Target: DUF7674 domain-containing protein, from Pedobacter: MSDEDFFEDLIKSFPILKTDIEEEDRYMIYMRMEVFAGYTNKLIEENKIPEITKCFDFLESKIDLMSDTLKNALNVSYCEALLLGKNANIMAPIVRIMPTKLSIIYAEYEQYYEDICKRHLDSGQ
Starting nanobody: EVQLQASGGGLVQAGGSLRLSCAASRSILPLFHNGWYRQAPGKQRELVASINSLGGTEYPDSVKGRFAISRDNAENTVYLQMNSLKPEDTAVYYCNTRRGSVESFWGQGTQVTVSS

Modelled complex:
């Protein structure tokens, strides 16, 4: 699946995102993924569980089809935006509604992020 | 906090090259994403290059193949190599570093002027 096909499918599933996604240059994969992450964060803030589930299910269905660039964007653009965003303090119950592959990716990125943060604080003496 | 100092701008003829530098006041951590933005008079600020914490780079179509972002963690510096410059690249260039969606730091701009 091409990166363009992924975002075309995203817009089909979430037509409300069409303008914001298309405002980003088609080569700006990480920026486009951040648009989706922002949408998901808004839904979490509003506690819209069925809509959050739809976002996670969409990603789950695509994980095995993603390019390396899209997989990187899933980590640094999507998972990080949830981990460090406005809703960081309430993410534990939100992670519990993630499908299997996505939940593993999120947990691994969270651990990676914490490990890097810890090493950097230790090395900053 | 991170303080950023951008430099390397100047006047250059079309077809020429410049290298911009963005020095950080402390280590550019693997946790941070870096970007170069530009703003021409009367236009909105636009992202022209980014390098994320995993080393992924991206560029809009307007500069792809001509601009290259890189970072040197030993020197705490982010670079923008600009080749095949065009008059339309004339702008104030800003560097940015950010962590997550809300923690963001900006350098002062450096002027790039490309003459025909």
The structures and the binding outcomes discussed here are all computed, read from modelled complexes and not from any measurement.

Client: Numbering straight along each chain, the first round makes one edit to the starting nanobody, G56K in CDR2. What does it do?

Consultant: G56 only brushes the target's Y30. With lysine there, predicted affinity is essentially unchanged, so the running best stays as it is. K56 lies more fully against Y30, but the binder's L54 loses Y112 and its E58 loses one of its hydrogen bonds, to the backbone of M31. Those small gains and losses may simply offset each other.

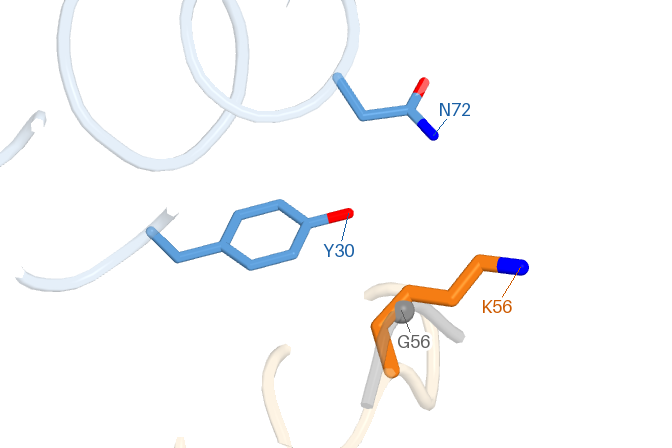
Close-up of G56K, with the old side chain in gray, the new one in orange and the target's Y30 and N72 in blue. Here and below, any dashes link polar atoms that lie close in one sampled model; the discussion ignores those that don't recur across predictions.

Client: The next round pairs S53D with G56R, both in CDR2. S53 lightly touches the target's V76, E80 and Y109. How does the pair fare?

Consultant: Predicted affinity decreases by a large margin, and the running best is kept. The model no longer settles on a reliable pose, so new contacts can't be read. One plausible factor is D53's negative charge arriving near E80, which is also negative, but the two edits aren't separated.

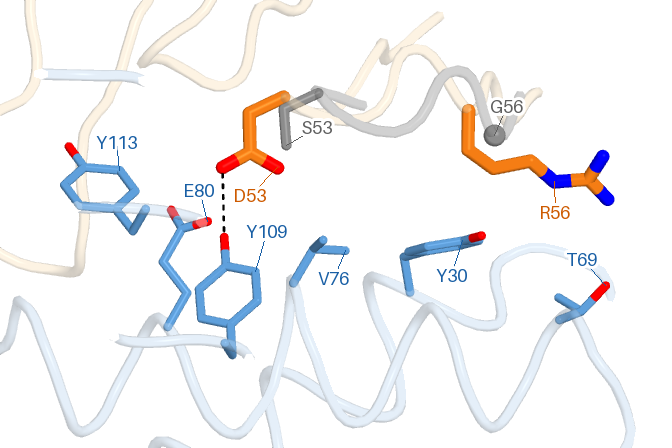
Close-up of S53D and G56R with the target's Y30, T69, V76, E80, Y109 and Y113.

Client: Now four edits together: H33F in CDR1, and S53V, L54I and E58F in CDR2. What is at stake?

Consultant: H33 hydrogen-bonds to the target's E80, S53 grazes V76, E80 and Y109, and L54 sits against N72, V76 and Y112. E58 touches M28 and Y30, while its side chain hydrogen-bonds to the backbone of I29, Y30 and M31. The set is predicted to weaken binding greatly, so it is not carried forward. No dependable pose remains. Phenylalanine can't replace the hydrogen bonds of H33 or E58, which may contribute, though no single edit can be blamed.

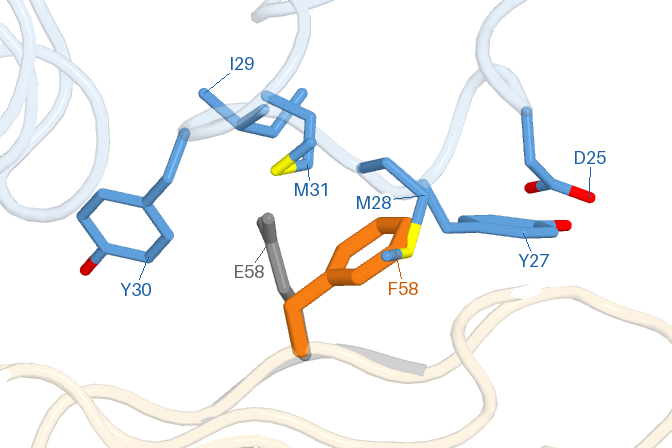
Close-up of E58F, laid onto the earlier design's pose, with the target's D25, Y27, M28, I29, Y30 and M31.

Client: The next round has E58H in CDR2 and R98Y in CDR3. What does R98 do beforehand?

Consultant: It forms a salt bridge with the target's E34, while E58 holds the backbone of I29, Y30 and M31. With both replaced, predicted affinity drops sharply and the running best stands. The modelled interface is too uncertain to show what H58 or Y98 touches. Both edits remove a charged side chain, and tyrosine can't form R98's salt bridge; that is a likely cost, shared between them.

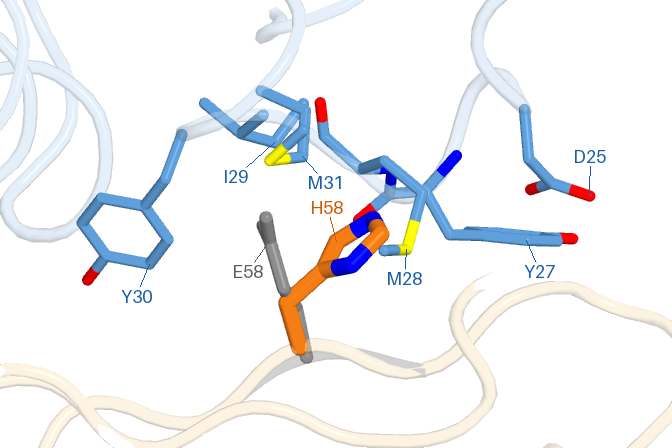
Close-up of E58H, laid onto the earlier design's pose, with the target's D25, Y27, M28, I29, Y30 and M31.

Client: And L29S with P30E in CDR1, Y59I in CDR2 and G100L in CDR3?

Consultant: L29 rests on the target's H120 and P30 on I116. Y59 lightly touches D25, Y27 and M28, and G100 is just within reach of E80 and L84. Together the edits are predicted to weaken binding by a wide margin, leaving the running best in place. Again there is no trustworthy pose. P30E puts a charge where a nonpolar residue met I116, a possible contributor among four.

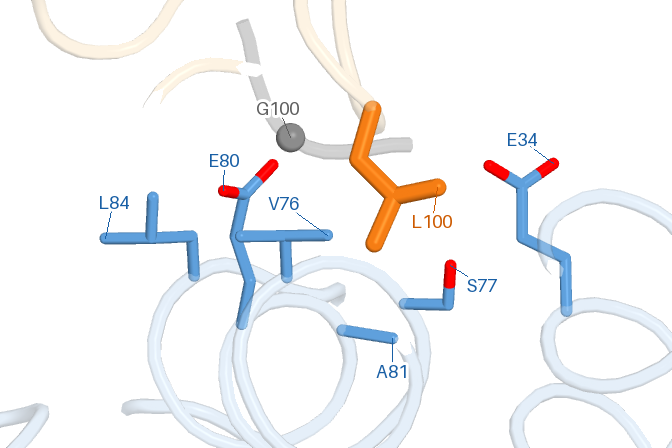
Close-up of G100L with the target's E34, V76, S77, E80, A81 and L84.

Client: Next come L29V, P30L and L31V in CDR1, plus S53P in CDR2. L31 sits against the target's Y113, I116 and C117. Does the group change anything?

Consultant: Not noticeably: predicted affinity stays about level, and the running best is unchanged. V29 has no steady contact and V31 keeps only I116, but L30 reaches both I116 and H120. P53 still makes only light contact, and H33 newly touches V76. The CDR1 replacements all remain nonpolar, which may be why the surface around I116 tolerates them.

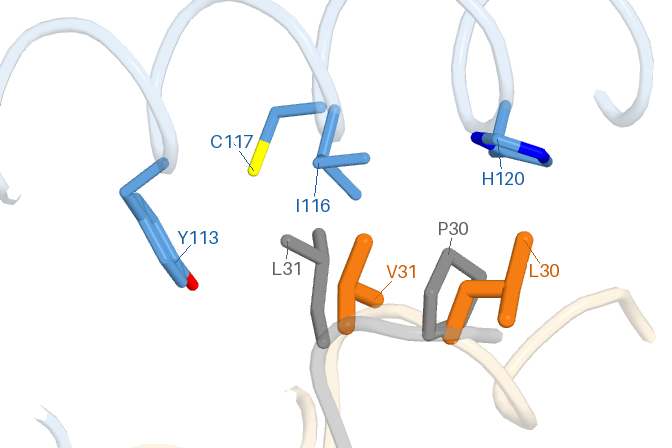
Close-up of L31V and P30L with the target's Y113, I116, C117 and H120.

Client: This round combines L29S, N52F, E58Y and R98H. Where does N52 sit?

Consultant: In CDR2, against the target's Y30 and V76. L29 touches H120, E58 bonds to the I29 to M31 backbone, and R98 pairs with E34. The combination brings a large predicted loss of affinity, so the running best remains. The new side chains can't be placed with confidence. Losing E58's negative charge may matter, but three other edits change with it.

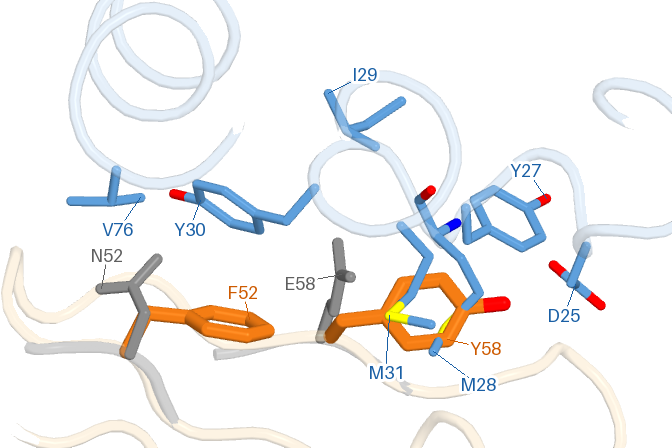
Close-up of E58Y and N52F, laid onto the earlier design's pose, with the target's D25, Y27, M28, I29, Y30, M31 and V76.

Client: Then L31F, H33F, Y59R and R99Q. R99, in CDR3, lies against the target's Y113. What follows?

Consultant: This set is predicted to weaken binding, plainly though less drastically, and isn't adopted. F31 loses steady contact with Y113, I116 and C117. F33 gives up the hydrogen bond to E80 and touches M31 instead. R59 still only skims Y27 and M28, while Q99 hydrogen-bonds to Y113 and meets L84. S53 even gains hydrogen bonds to E80, Y109 and Y112. The likely cost is the lost CDR1 contact, but the edits aren't isolated.

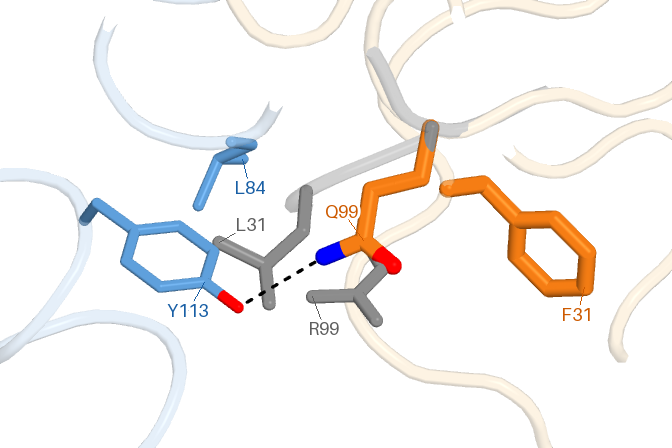
Close-up of L31F and R99Q, with the old binder laid onto the new pose, and the target's L84 and Y113.

Client: Two edits now: L29N in CDR1 and E58D in CDR2. Do the old contacts survive?

Consultant: L29 starts on the target's H120, and E58 on M28, Y30 and the backbone of I29, Y30 and M31. The pair is predicted to strengthen binding, and it becomes the running best. N29 and D58 keep all those contacts. V102 gains L84, while H33 loses its packing against E80, P60 loses D25 and R99 loses Y113. Aspartate keeps glutamate's negative charge, which fits the preserved bonding, but the contacts don't explain the improvement or divide the credit.

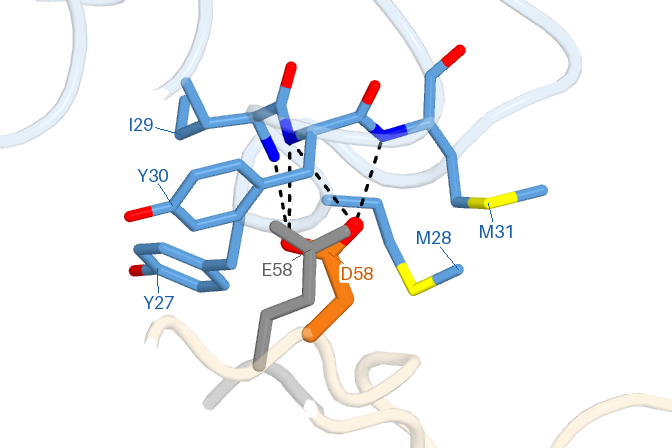
Close-up of E58D with the target's Y27, M28, I29, Y30 and M31.

Client: On that new running best, L54N is tried alone. L54 touches the target's N72 and V76. What happens?

Consultant: Predicted affinity decreases steeply, and the edit is dropped. N54 hydrogen-bonds to N72 but no longer covers V76, and the neighboring N52 loses Y30. In this background, the new hydrogen bond probably doesn't repay the lost nonpolar contact.

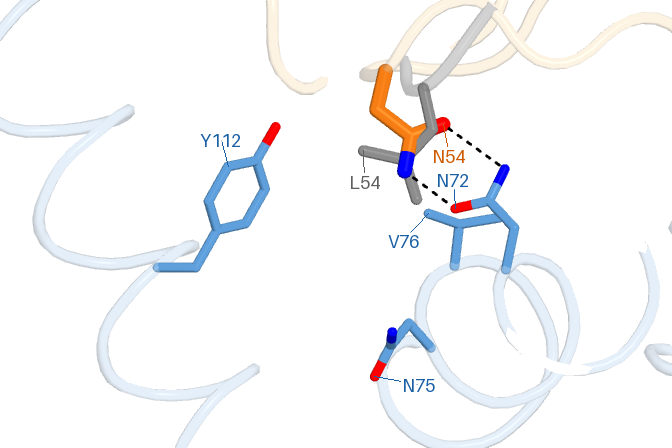
Close-up of L54N with the target's N72, N75, V76 and Y112.

Client: S53R is next, also alone. S53 still only brushes V76, E80 and Y109, so there seems to be room for more contact.

Consultant: More contact does appear, yet the edit is predicted to weaken binding severely, and the running best holds. R53 forms a salt bridge with E80, hydrogen-bonds to N75 and lies against V76 and Y109. Elsewhere, L31 loses C117 and V102 loses L84. Those losses look small beside the gains, so the contacts don't really explain the result.

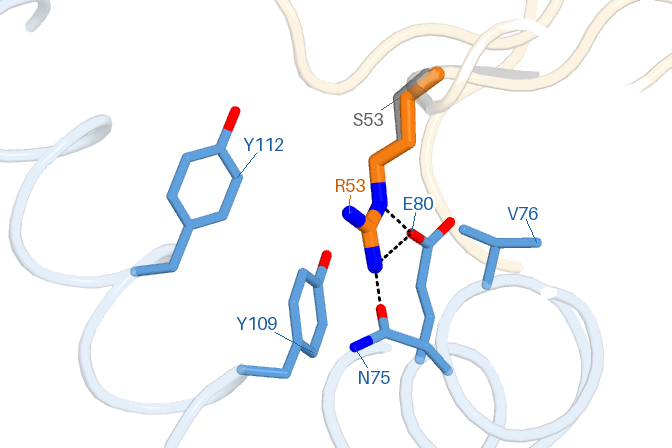
Close-up of S53R with the target's N75, V76, E80, Y109 and Y112.

Client: This round makes four edits: N29L, N52V, L54N and V102N. What do those residues touch beforehand?

Consultant: On the target, N29 touches H120, N52 meets Y30 and V76, L54 covers N72 and V76, and V102 reaches L84. Together the edits are predicted to strengthen binding, and all four enter the running best. V52 keeps Y30 and V76, and N54 hydrogen-bonds to N72, while L29 and N102 have no steady contact. L31 now reaches H120, and the backbone of S27 bonds to it. V52's nonpolar side chain may help make N54 acceptable here, but the round doesn't test that separately.

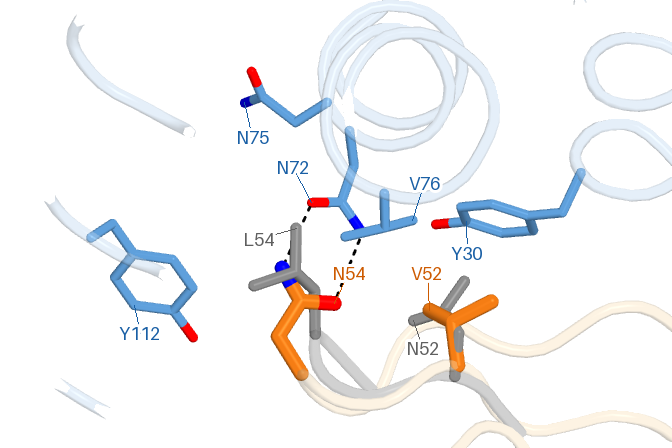
Close-up of L54N and N52V with the target's Y30, N72, N75, V76 and Y112.

Client: P30G comes next in CDR1. P30 now makes only slight contact with the target's I116. Does the swap register?

Consultant: Hardly: predicted affinity is about the same, so P30 stays in the running best. G30 makes the same slight contact with I116. With so little touching the target before or after, a neutral result is unsurprising.

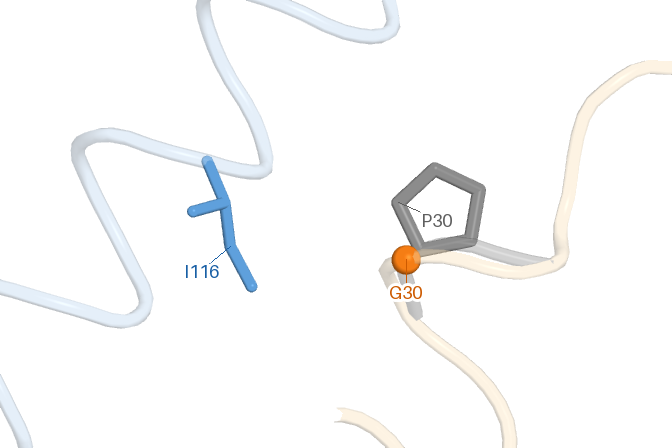
Close-up of P30G with the target's I116.

Client: Now S50T in CDR2, where S50 just grazes the target's M28.

Consultant: Predicted affinity increases, and T50 joins the running best. As the only edit, it earns the credit. T50 still grazes M28 and now also Y30. Threonine's extra methyl group may add a little nonpolar contact, though D58 loses I29 and its bond to the M31 backbone, so the contacts explain the gain only partly.

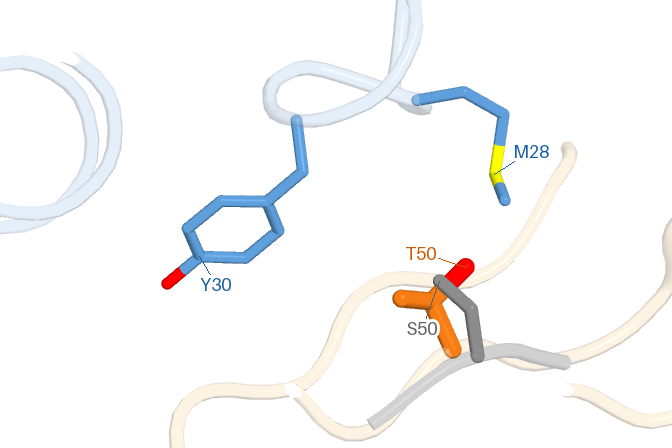
Close-up of S50T with the target's M28 and Y30.

Client: Next, L31G in CDR1 with T57P in CDR2. What does L31 cover by now?

Consultant: Y113, I116, C117 and H120 on the target; T57 merely brushes Y30. The pair is predicted to weaken binding heavily, and the running best is retained. G31 barely reaches E80 and Y113, and P57 has no steady contact. S27 gains a hydrogen bond to Q125, P30 meets C117 and T50 sits more firmly on M28. Losing leucine's nonpolar bulk is the likely main cost, although T57P could contribute.

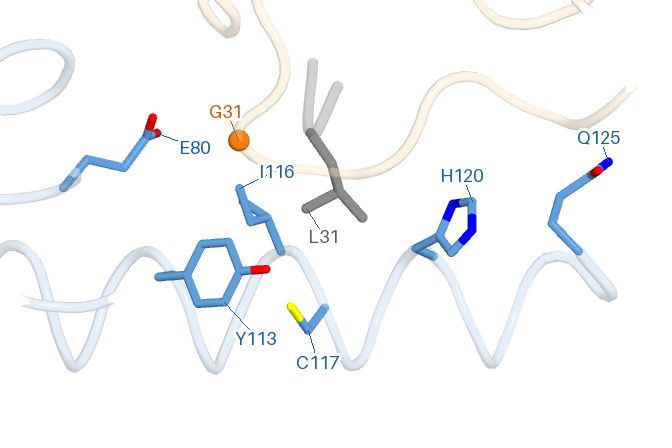
Close-up of L31G with the target's E80, Y113, I116, C117, H120 and Q125.

Client: V52R stands alone this time. V52 sits on the target's Y30 and V76. Could arginine add something?

Consultant: It adds a salt bridge with E34 and keeps Y30 and V76, yet predicted affinity falls far below that of the running best, which is kept. N54 and D58 also pick up contacts, while D61 loses its salt bridge with R26. A charged side chain may suit this partly nonpolar spot poorly, and R98 already pairs with E34.

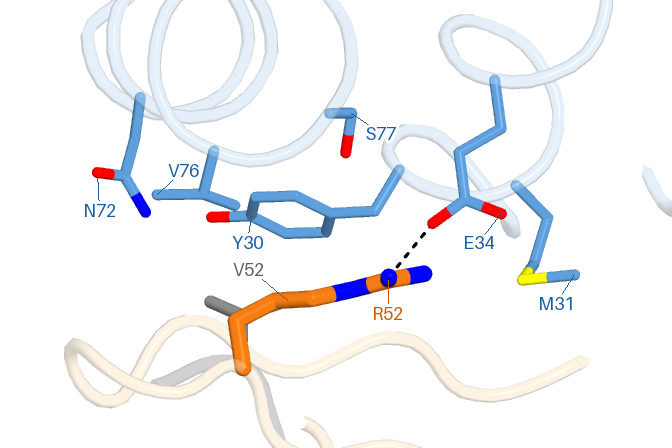
Close-up of V52R with the target's Y30, M31, E34, N72, V76 and S77.

Client: And S27N, P30I and L31F in CDR1, with N54Y in CDR2?

Consultant: S27 lightly touches the target's H120 and Q125, P30 sits on H120, L31 covers Y113, I116, C117 and H120, and N54 hydrogen-bonds to N72. The group is predicted to weaken binding strongly, so the running best is unchanged. N27 and F31 keep their contacts, and I30 loses its own. Y54 spreads over N72, N75, V76, Y109 and Y112, but its hydrogen bond to N72 is gone, as is D61's salt bridge with R26. The added contact offers no clear explanation for the loss.

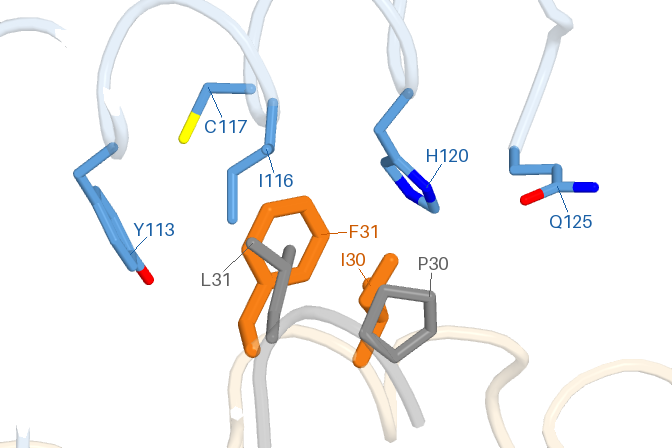
Close-up of L31F and P30I with the target's Y113, I116, C117, H120 and Q125.

Client: Which design stands at the end?

Consultant: The running best after S50T is the overall best, with a large predicted gain in affinity over the start. It carries S50T, N52V, L54N, E58D and V102N; position 29 is leucine again.
Final nanobody: EVQLQASGGGLVQAGGSLRLSCAASRSILPLFHNGWYRQAPGKQRELVATIVSNGGTDYPDSVKGRFAISRDNAENTVYLQMNSLKPEDTAVYYCNTRRGSNESFWGQGTQVTVSS

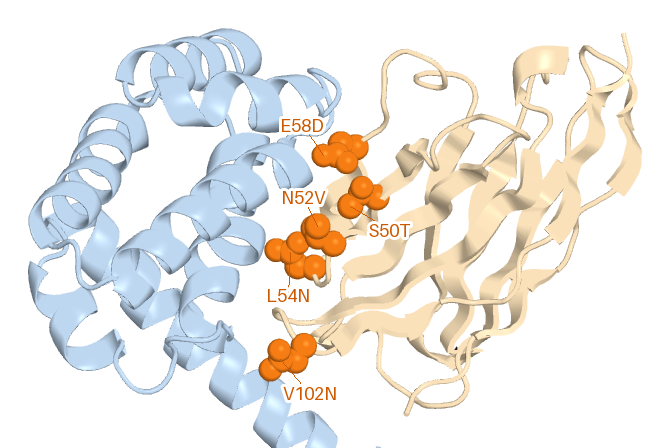
The whole final complex, with the target in pale blue, the binder in pale orange and the side chains that differ from the start as orange spheres.

Client: What, then, does this target want from a binder?

Consultant: The predictions favor a short acidic side chain at position 58, bonded to the backbone around Y30. Aspartate is in the best design, while phenylalanine, histidine and tyrosine appear only in sets that fare far worse. They also favor keeping R98 opposite E34, H33 bonded to E80 and a nonpolar, leucine-like residue at 31 against Y113, I116, C117 and H120. The evidence on all of these comes from combined edits.

In the middle of CDR2, small side chains do best. Threonine at 50 is a gain on its own. Valine at 52 suits Y30 and V76, whereas arginine there is costly by itself. Asparagine at 54 depends on its surroundings: it fails alone in one background, then belongs to a successful set that includes V52. Position 53 is best left as serine, since arginine is strongly unfavorable even with a salt bridge to E80. Positions 30 and 56 are more forgiving, as P30G and G56K alone change little.

The broader caution is that extra contacts or a new salt bridge don't guarantee a better predicted binder. The predictions favor preserving the established polar anchors and nonpolar contacts over adding bulk or charge to CDR2.